**Supplementary Note: Residue replacements in a two-helix minibinder against the exodeoxyribonuclease 7 small subunit**

The small subunit of gammaproteobacterial exodeoxyribonuclease 7 posed a mixed chemical problem. Its helices presented a long greasy strip of leucine, isoleucine, valine and phenylalanine, bordered by glutamates, an arginine and glutamines, and interrupted by a loop at Gly28 to Leu30 with exposed backbone. A binder had to bury the strip without leaving the charged border unanswered.

The 78-residue minibinder lay across this surface with two helices: helix 1 carried positions 5 to 37 of the interface, and helix 2 carried the contacts from position 48 onward. Each variant below was compared with the best design up to that point, the baseline, and its replacements were carried forward only if it was predicted to bind better. Neither the structures nor the effects described here have been tested experimentally; all are model-based predictions.

Target sequence: MAKKAAKVPSFEETLGELESIVGRLESGGLSLDEALSEFEQGIKLARQGQQQLQHAEQRVQILLNENAEAELASFDDEDD

Starting binder sequence: SLKEIKKYIKELIDFIYKVLYLLDRFERAVIKKIEEIIKKDPKLKEEVRDIVDEAIQEFKVIRKKLRKKLKEVEKLLQ

In silico complex, binder last:
């Protein structure tokens, strides 16, 4: 299943990676170069989380519209 | 079902709060680490200035977008 490797990371994966970066920065054992690399990764993960959320909200809007349409179809003639 | 959709919306809200919490910790850790580096070697202050300023600006943008999204997602619960 080659396509599973290209799948967008889960929210839990994004949170875990970001928490790991924060923990390493807080530990104080990093050189300047290592800290700068972690800064860059942390920004990328924060952007990734924002993008994941944007996609999830769009999906929620679709699901809400589909649910409303299904409920209206079942009650379509109620006023008759 | 609407109940399942609302449960998912609540999970998204939880995710946003967790990201905002981690971003706050991240920003504080960055600032603290940079202050420690500059204290040991003040000549590095100019070298790291642009990186720190850029990171702080990026965090402000991401936080603002996340807080706006939080309000929008909370409205979906009414």
């Amino acid at each position: 299943m080659a396509k599973k490797a290209a799948k967008v990371p889960s929210f839990e994966e994004t949170l875990g990676e970001l928490e790991s970066i924060v923990g390493r920065l807080e530990s104080g054992g990093l050189s300047l170069d290592e800290a700068l690399s972690e800064f860059e990764q942390g920004i990328k993960l924060a952007r990734q989380g924002q993008q994941q959320l944007q996609h999830a909200e769009q999906r929620v809007q679709i699901l809400l519209n589909e649910n409303a349409e299904a409920e209206l179809a079942s009650f379509d003639d109620e006023d008759d | 079902s609407l109940k399942e959709i609302k449960k998912y919306i609540k999970e998204l809200i939880d995710f946003i709060y967790k990201v905002l919490y981690l971003l706050d910790r991240f920003e504080r850790a960055v600032i603290k680490k940079i202050e420690e580096i500059i204290k040991k070697d003040p000549k590095l202050k100019e070298e790291v200035r642009d990186i720190v300023d850029e990171a702080i600006q990026e965090f402000k943008v991401i936080r603002k977008k996340l807080r706006k999204k939080l309000k929008e997602v909370e409205k979906l619960l009414q």

1. The first variant combined Leu66Phe + Lys69Val, both on helix 2. In the baseline, Leu66 lay against target Gln50, while Lys69 touched target Leu53 and Glu57 and formed a salt bridge with Glu57. Taken alone, this variant was predicted to bind the target about as tightly as the baseline, which was kept. Phe66 reached Gly49 and Leu53 as well as Gln50; Val69 kept both contacts but not the salt bridge. Added aromatic surface may have offset the lost charge pairing.

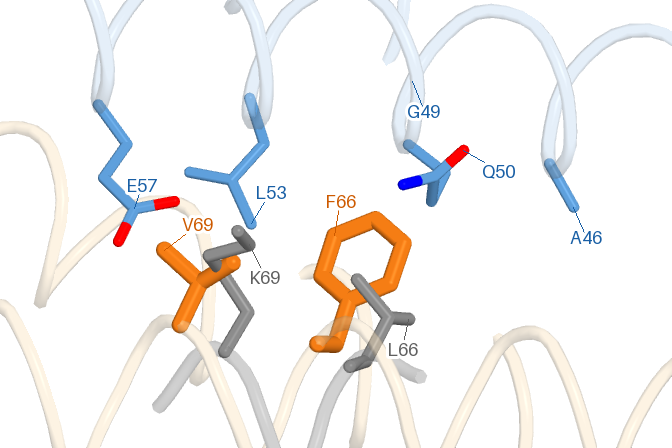
Close-up of Leu66Phe + Lys69Val near target Ala46, Gly49, Gln50, Leu53 and Glu57, with the old side chains gray, the new ones orange and the target's residues blue. Only one of the repeated predictions is pictured each time, with dashes for its possible hydrogen bonds; the text goes by what most predictions agree on, which may be fewer bonds.

2. The next variant, Ile5Val + Leu23Val, trimmed two helix 1 side chains. Ile5 had packed against target Leu63, Leu64 and Asn67, near the end of the site; Leu23 had only grazed Leu18 and Ala46. With both replacements engineered in, the target was expected to find the binder a looser partner, and the baseline stood. Val5 no longer reached Asn67, and Val23 no longer reached Leu18. The smaller side chains probably buried less greasy surface, though the two effects were not separated.

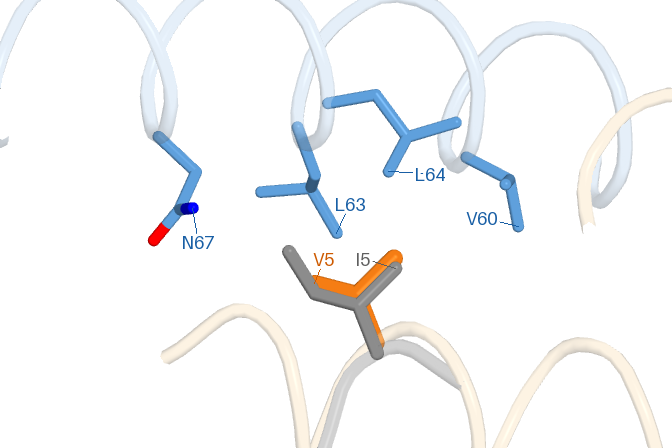
Close-up of Ile5Val with target Val60, Leu63, Leu64 and Asn67.

3. Leu23His + Ile62Leu paired a helix 1 change with one on helix 2. Leu23 was again the marginal neighbor of target Leu18 and Ala46, whereas Ile62 sat firmly against Ala46 and Arg47. Predicted affinity following these replacements turned out lower, and neither was kept. His23 now packed against Ala46. Leu62 exchanged Arg47 for Gln50, to which its backbone also hydrogen-bonded. Contacts made by Phe15, Ala29 and Lys65 were lost, so the new ones may have come at the expense of packing elsewhere.

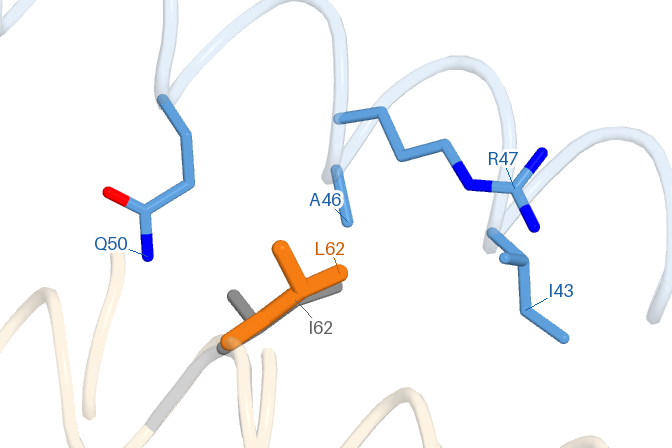
Close-up of Ile62Leu with target Ile43, Ala46, Arg47 and Gln50.

4. Phe15Leu + Leu22Arg altered the middle of helix 1. Phe15 had covered target Phe11, Leu15, Gly49 and Leu53; Leu22 had rested on Leu18 and Glu19. With these replacements made, the binder was predicted to bind the target worse, leaving the baseline unchanged. Leu15 of the binder retained only Phe11, while Arg22 gained a salt bridge with Glu19 and touched target Leu15 but left Leu18. The new charge pairing apparently did not repay the lost hydrophobic contact.

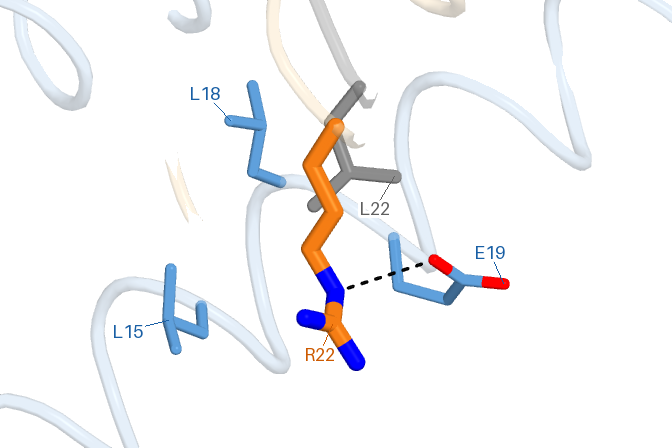
Close-up of Leu22Arg with target Leu15, Leu18 and Glu19.

5. The binder was then changed by Leu12Tyr + Phe59Tyr. Leu12, on helix 1, had contacted target Phe11 and Ala56; Phe59, on helix 2, had contacted Ile43. What followed for predicted binding was severe impairment, and the baseline was retained. Tyr12 left Phe11 but touched Leu53, Ala56, Glu57 and Val60. Tyr59 kept Ile43, added Ala46 and hydrogen-bonded to the backbone of Gly42. Neighboring Ile5, Ile9 and Phe15 each lost a contact, so the bulkier ring at position 12 may have disturbed the packing around it.

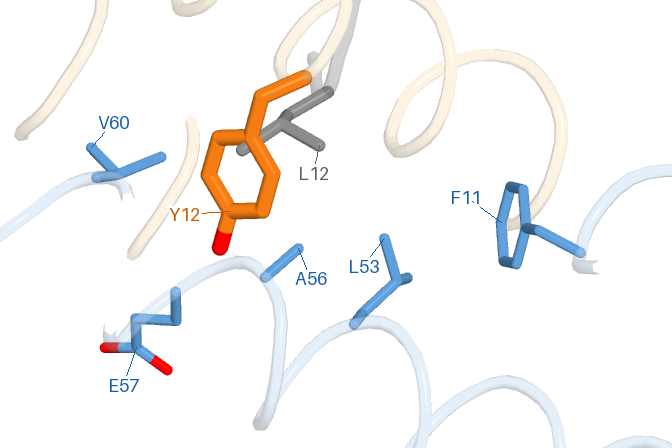
Close-up of Leu12Tyr with target Phe11, Leu53, Ala56, Glu57 and Val60.

6. Phe15Gln + Ala55Ile replaced a large aromatic on helix 1 and a small residue on helix 2. Phe15 still covered target Phe11, Leu15, Gly49 and Leu53; Ala55 touched only Ile43. This form of the binder was predicted to grip the target more tightly, so Gln15 and Ile55 entered the baseline. Gln15 kept only Phe11, and Ile55 packed against Phe39 instead of Ile43. The larger aliphatic side chain at position 55 may have helped, but the pair was never separated, and the contacts alone do not explain why losing Phe15 was tolerated.

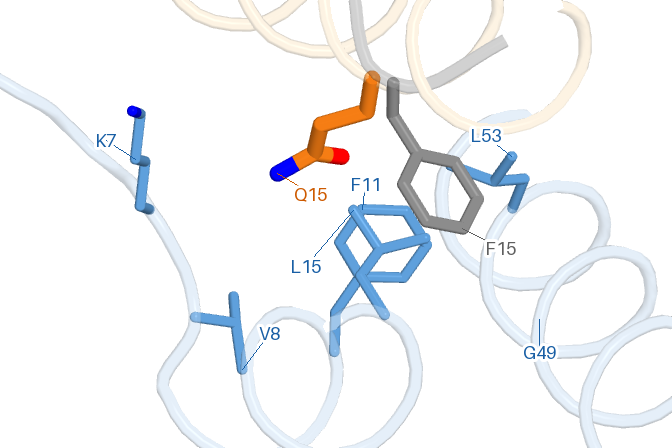
Close-up of Phe15Gln with target Lys7, Val8, Phe11, Leu15, Gly49 and Leu53.

7. Leu22Arg + Phe26Val returned to helix 1. In the updated baseline, Leu22 touched target Leu15, Leu18 and Glu19, and Phe26 filled a broad patch formed by Leu18, Val22, Leu25, Phe39, Gly42 and Ile43. Taken alone, this variant was predicted to bind far less tightly than the baseline, which stayed in place. Arg22 formed a salt bridge with Glu19 and hydrogen-bonded to the backbone of Leu15, but Val26 gave up Leu25, Phe39, Gly42 and Ile43. A small side chain probably could not fill the space left by the aromatic ring.

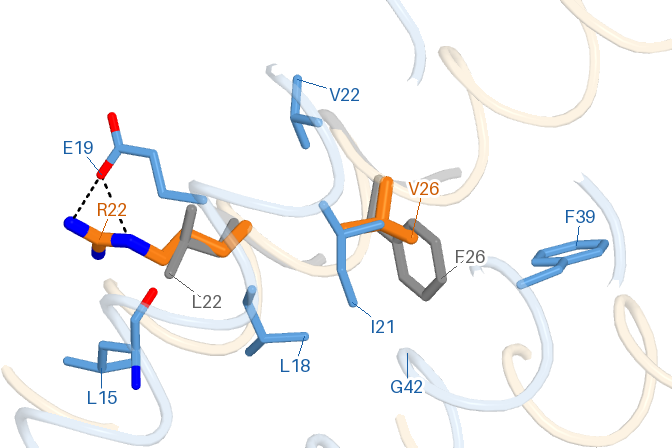
Close-up of Leu22Arg + Phe26Val with target Leu15, Leu18, Glu19, Ile21, Val22, Phe39 and Gly42.

8. Leu22Val + Phe26Trp tested the same two positions with different side chains. The residues replaced had the contacts just described, with Leu22 on the Leu15, Leu18 and Glu19 surface and Phe26 in the broad patch. With both engineered in, the target was expected to find the binder a looser partner; the baseline held. Val22 kept all three contacts, and Trp26 lost only Ile43, but Arg25 no longer paired with Glu19. The wider ring may have fitted less well, although the smaller Val22 could also have contributed.

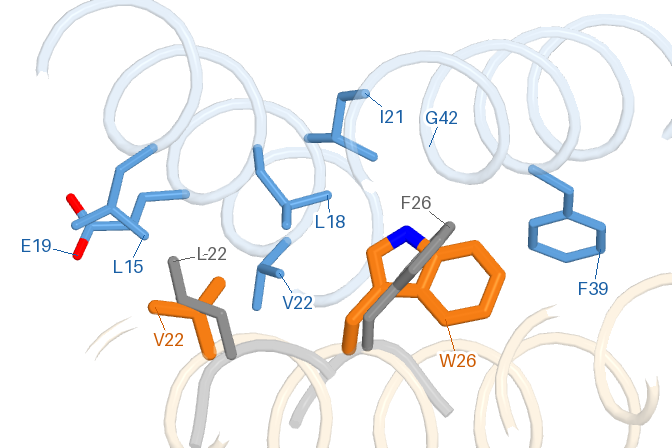
Close-up of Leu22Val + Phe26Trp with target Leu15, Leu18, Glu19, Ile21, Val22, Phe39 and Gly42.

9. Val19Leu + Lys69Asp joined a helix 1 enlargement to a charge reversal on helix 2. Val19 had packed against target Phe11 and Leu53; Lys69 had touched Glu57 and paired with its charge. Predicted affinity following these replacements turned out higher, and both Leu19 and Asp69 were carried forward. Leu19 added Gly49 to its contacts, while Asp69 hydrogen-bonded to Gln50 but sat near the like charge of Glu57. The extra greasy surface of Leu19 is a plausible source of the gain, though no variant isolated it.

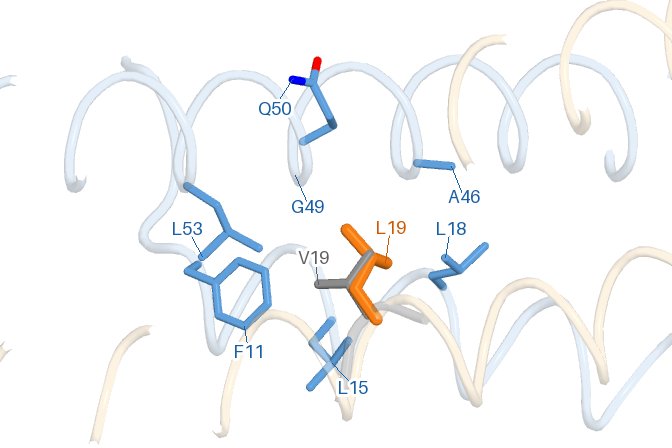
Close-up of Val19Leu with target Phe11, Leu15, Leu18, Ala46, Gly49, Gln50 and Leu53.

10. Leu19Tyr + Lys65Tyr introduced an aromatic on each helix. Leu19 was packed against target Phe11, Gly49 and Leu53, and Lys65 lay along Gln50. With these replacements made, the binder was predicted to bind the target worse, and the baseline did not change. Tyr19 actually gained contacts with Leu15, Leu18 and Ala46 and hydrogen bonds to the backbone of Leu45 and Ala46; Tyr65 kept Gln50. Leu12 and Gln15 both lost Leu53, which may reflect crowding by the larger ring at position 19.

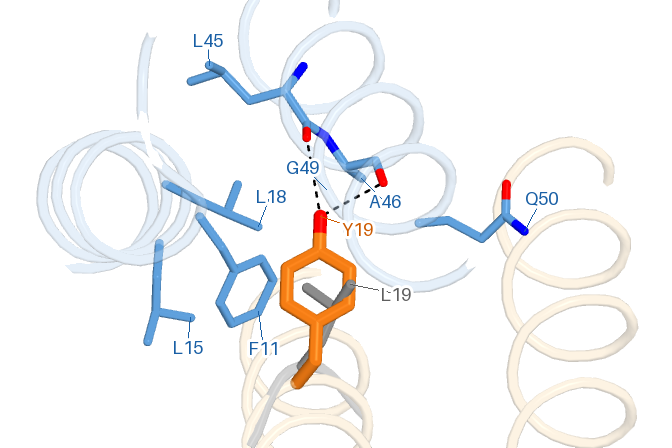
Close-up of Leu19Tyr with target Phe11, Leu15, Leu18, Leu45, Ala46, Gly49 and Gln50.

11. The binder was changed by Leu19Met + Lys33Ala, both on helix 1. Leu19 made the contacts given above; Lys33 hydrogen-bonded to the backbone of target Leu30 and packed against Leu30, Ala35 and Phe39. What followed for predicted binding was no net effect, so neither replacement was adopted. Met19 exchanged Gly49 for Leu18 and Ala46, while Ala33 came no closer than a slight brush with Leu25. Methionine, also greasy and of similar size, probably served position 19 about as well as leucine.

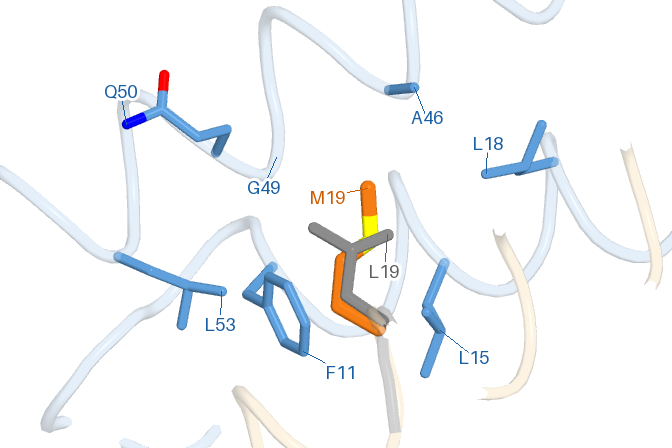
Close-up of Leu19Met with target Phe11, Leu15, Leu18, Ala46, Gly49, Gln50 and Leu53.

12. Lys18Glu + Lys33Gly removed two positive charges from helix 1. Lys18 had packed against target Leu15, and Lys33 again bridged the loop backbone at Leu30 and the Ala35 and Phe39 surface. This form of the binder was predicted to grip the target just as tightly as the baseline, which was retained. Glu18 kept Leu15 despite lying near the like charge of Glu12, and Gly33 made no lasting contact. These contacts do not explain the absence of a penalty.

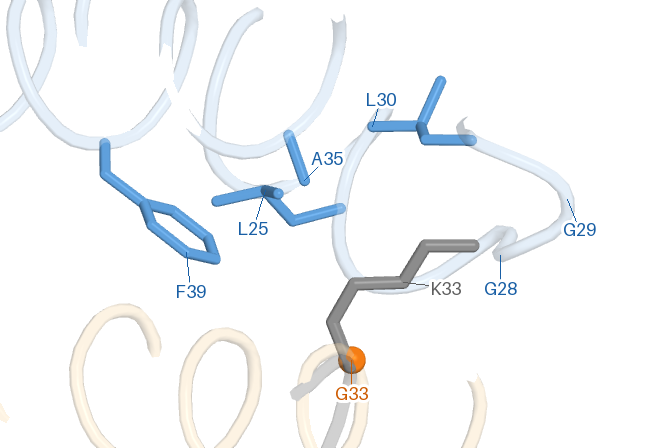
Close-up of Lys33Gly with target Leu25, Gly28, Gly29, Leu30, Ala35 and Phe39.

13. Leu22Ile + Lys33Ala came next on helix 1. Leu22 now touched target Leu15, Leu18, Glu19 and Val22; Lys33 held its contacts with Leu30, Ala35 and Phe39. Taken alone, this variant was predicted to bind about as tightly as the baseline, and nothing was carried forward. Ile22 preserved all four contacts, while Ala33 kept only Phe39. Isoleucine, equally greasy and the same size, was probably a close substitute for leucine here.

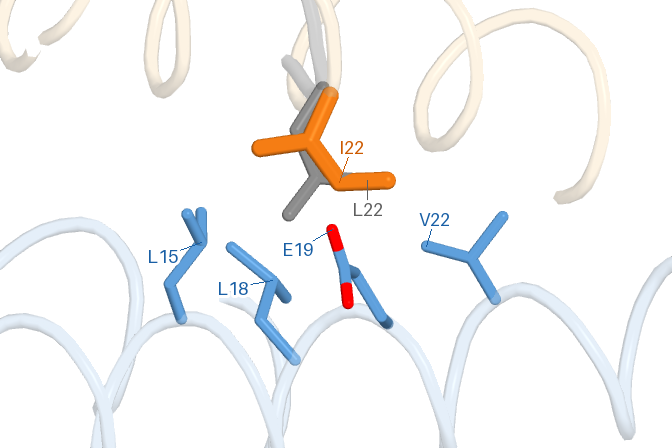
Close-up of Leu22Ile with target Leu15, Leu18, Glu19 and Val22.

14. Ile9Leu + Arg25Lys made two conservative changes on helix 1. Ile9 packed against target Val60; Arg25 touched Val22 and formed salt bridges with both Glu19 and Glu26. With these engineered in, the target was expected to find the binder an unchanged partner, and the baseline remained. Leu9 kept Val60, but Lys25 retained only Val22. The two lost salt bridges may have contributed little to predicted binding, perhaps because such charges are also well served by water.

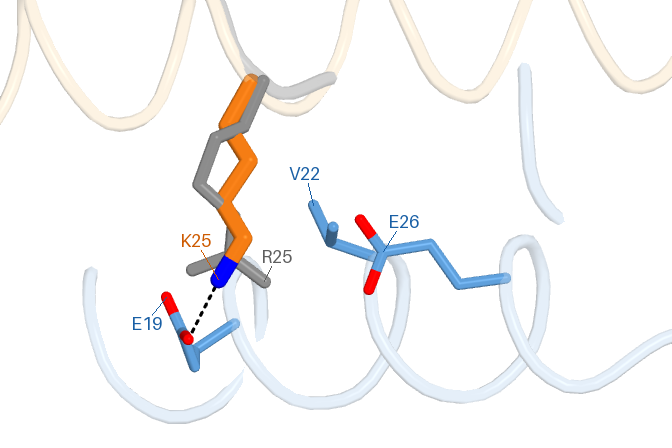
Close-up of Arg25Lys with target Glu19, Val22 and Glu26.

15. Ile5Phe + Lys33Tyr put aromatics near opposite ends of helix 1. Ile5 rested on target Leu63, Leu64 and Asn67, and Lys33 on the loop and the Ala35 and Phe39 surface. Predicted affinity following these replacements turned out essentially unchanged, so the baseline stood. Phe5 touched Val60 and Leu64. Tyr33 hydrogen-bonded to the backbone of Leu30, Ser31 and Leu32 and added packing on Leu32, but Ile37 and Leu76 each lost a contact. Gains and losses may have roughly cancelled.

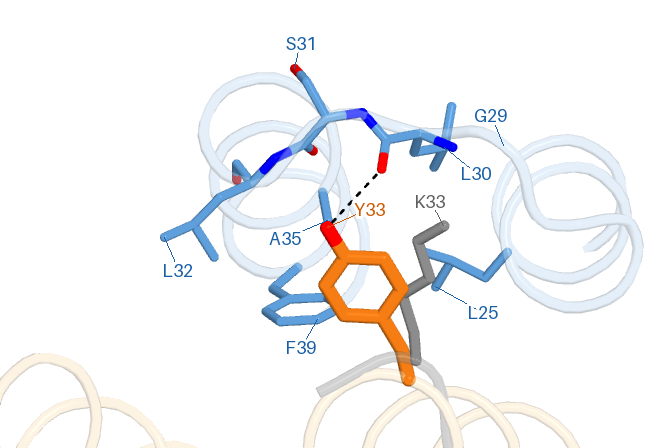
Close-up of Lys33Tyr with target Leu25, Gly29, Leu30, Ser31, Leu32, Ala35 and Phe39.

16. Leu22Met + Val48Met placed a methionine on each helix. Leu22 covered target Leu15, Leu18, Glu19 and Val22, whereas Val48 came only marginally close to Leu32. With the replacements made, the binder was predicted to bind the target equally well; neither was kept. Met22 lost Val22, and Met48 packed more fully against Leu32, while Ile51 lost Leu36. Keeping a greasy side chain at position 22 probably preserved most of its contribution.

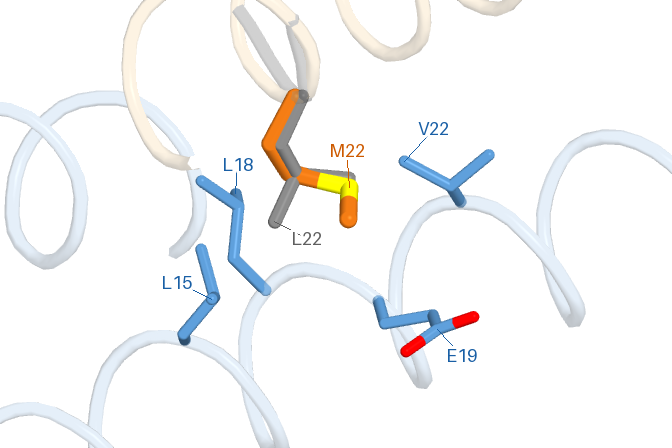
Close-up of Leu22Met with target Leu15, Leu18, Glu19 and Val22.

17. The binder was changed by Lys65Leu + Leu76Gln, both on helix 2. Lys65 lay against target Gln50, and Leu76 against Gln61 and Leu64 near the helix end. What followed for predicted binding was no net effect, and the baseline was kept. Leu65 still touched Gln50, and Gln76 still touched Leu64, although Glu58 lost its salt bridge with Arg47. The largely preserved local contacts are consistent with the neutral result.

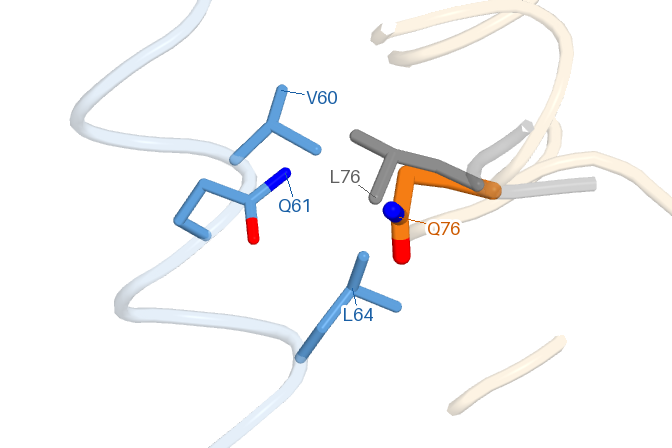
Close-up of Leu76Gln with target Val60, Gln61 and Leu64.

18. Ile5Phe + Ile62Ser combined the earlier helix 1 aromatic with a polar residue on helix 2. Ile5 had its usual contacts with target Leu63, Leu64 and Asn67; Ile62 packed against Ala46 and Arg47. This form of the binder was predicted to grip the target less tightly, and the baseline remained. Phe5 touched Val60, Leu63 and Leu64, while Ser62 exchanged its packing for a hydrogen bond to Gln50. Because Ile5Phe had appeared in a neutral variant, the loss of greasy surface at position 62 is the likelier cause, though not a proven one.

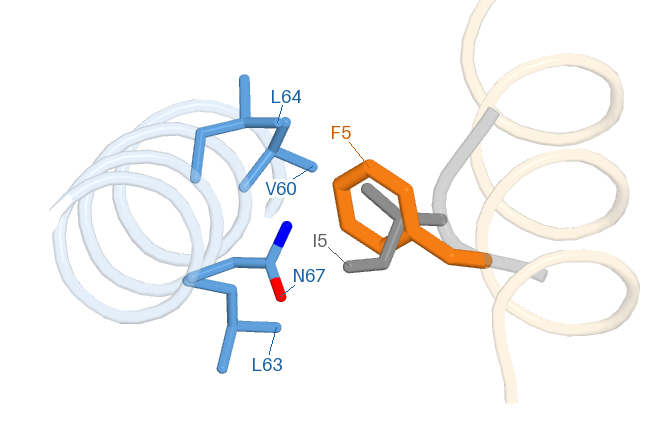
Close-up of Ile5Phe with target Val60, Leu63, Leu64 and Asn67.

19. Arg25His + Asp69Glu adjusted one charged position on each helix. Arg25 paired with target Glu19 and Glu26 and touched Val22; Asp69 hydrogen-bonded to Gln50 near the like charge of Glu57. Taken alone, this variant was predicted to bind about as tightly as the baseline, so its replacements were not adopted. His25 kept Val22 and hydrogen-bonded to Glu26. Glu69 kept the Gln50 hydrogen bond, added packing on Gln54 and remained near Glu57. Retained polar contacts may account for the small net change.

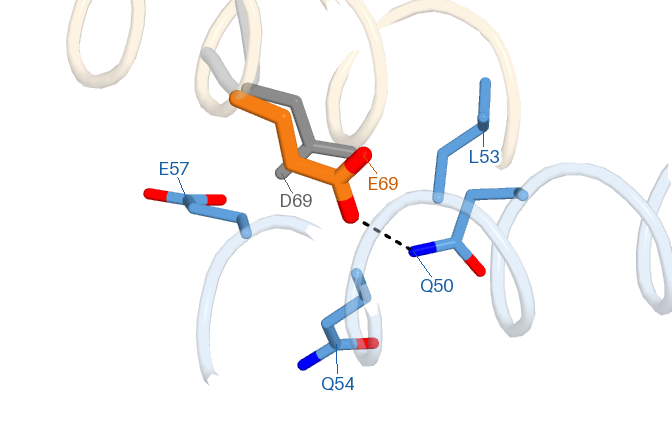
Close-up of Asp69Glu with target Gln50, Leu53, Gln54 and Glu57.

The best design overall was therefore the baseline set by variant 9. It differed from the starting binder by Phe15Gln, Val19Leu, Ala55Ile and Lys69Asp, and was predicted to bind better than that starting point.

Final binder sequence: SLKEIKKYIKELIDQIYKLLYLLDRFERAVIKKIEEIIKKDPKLKEEVRDIVDEIIQEFKVIRKKLRKDLKEVEKLLQ

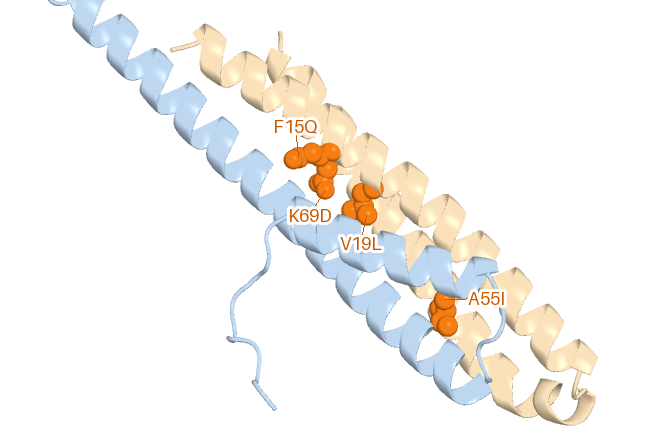
The whole final complex, with the target pale blue, the binder pale orange, and the side chains that differ from the starting design shown as orange spheres.

For this target, the predictions favored a continuous greasy ridge on helix 1. Position 26 appeared to want phenylalanine, which filled the patch between target Leu18 and Ile43; variants with valine or tryptophan there fared worse, though position 22 changed each time as well. Position 22 accepted leucine, isoleucine or methionine against target Leu15 and Leu18, while both variants carrying arginine lost ground despite a salt bridge with Glu19. Position 19 favored leucine or methionine facing Phe11 and Leu53, and the variant with tyrosine fared worse. Leucine was the safer choice at position 12, since the one variant with tyrosine there fell sharply, albeit alongside Phe59Tyr.

On helix 2, isoleucine at position 62 was best left against Ala46 and Arg47: variants with leucine or serine there were both weaker, each with a second change. Isoleucine at position 55 and glutamine at position 15 arrived together in an improved design, so their separate value remains uncertain. The same caution applies to aspartate at position 69, where valine and glutamate also appeared in neutral variants.

The charged and polar rim was more forgiving. Position 33 tolerated alanine, glycine and tyrosine in neutral variants, and position 25 tolerated lysine and histidine. The predictions thus advise securing the hydrophobic core first, avoiding trimmed or overly bulky side chains there, and not relying on a new salt bridge or hydrogen bond to repay lost greasy contact.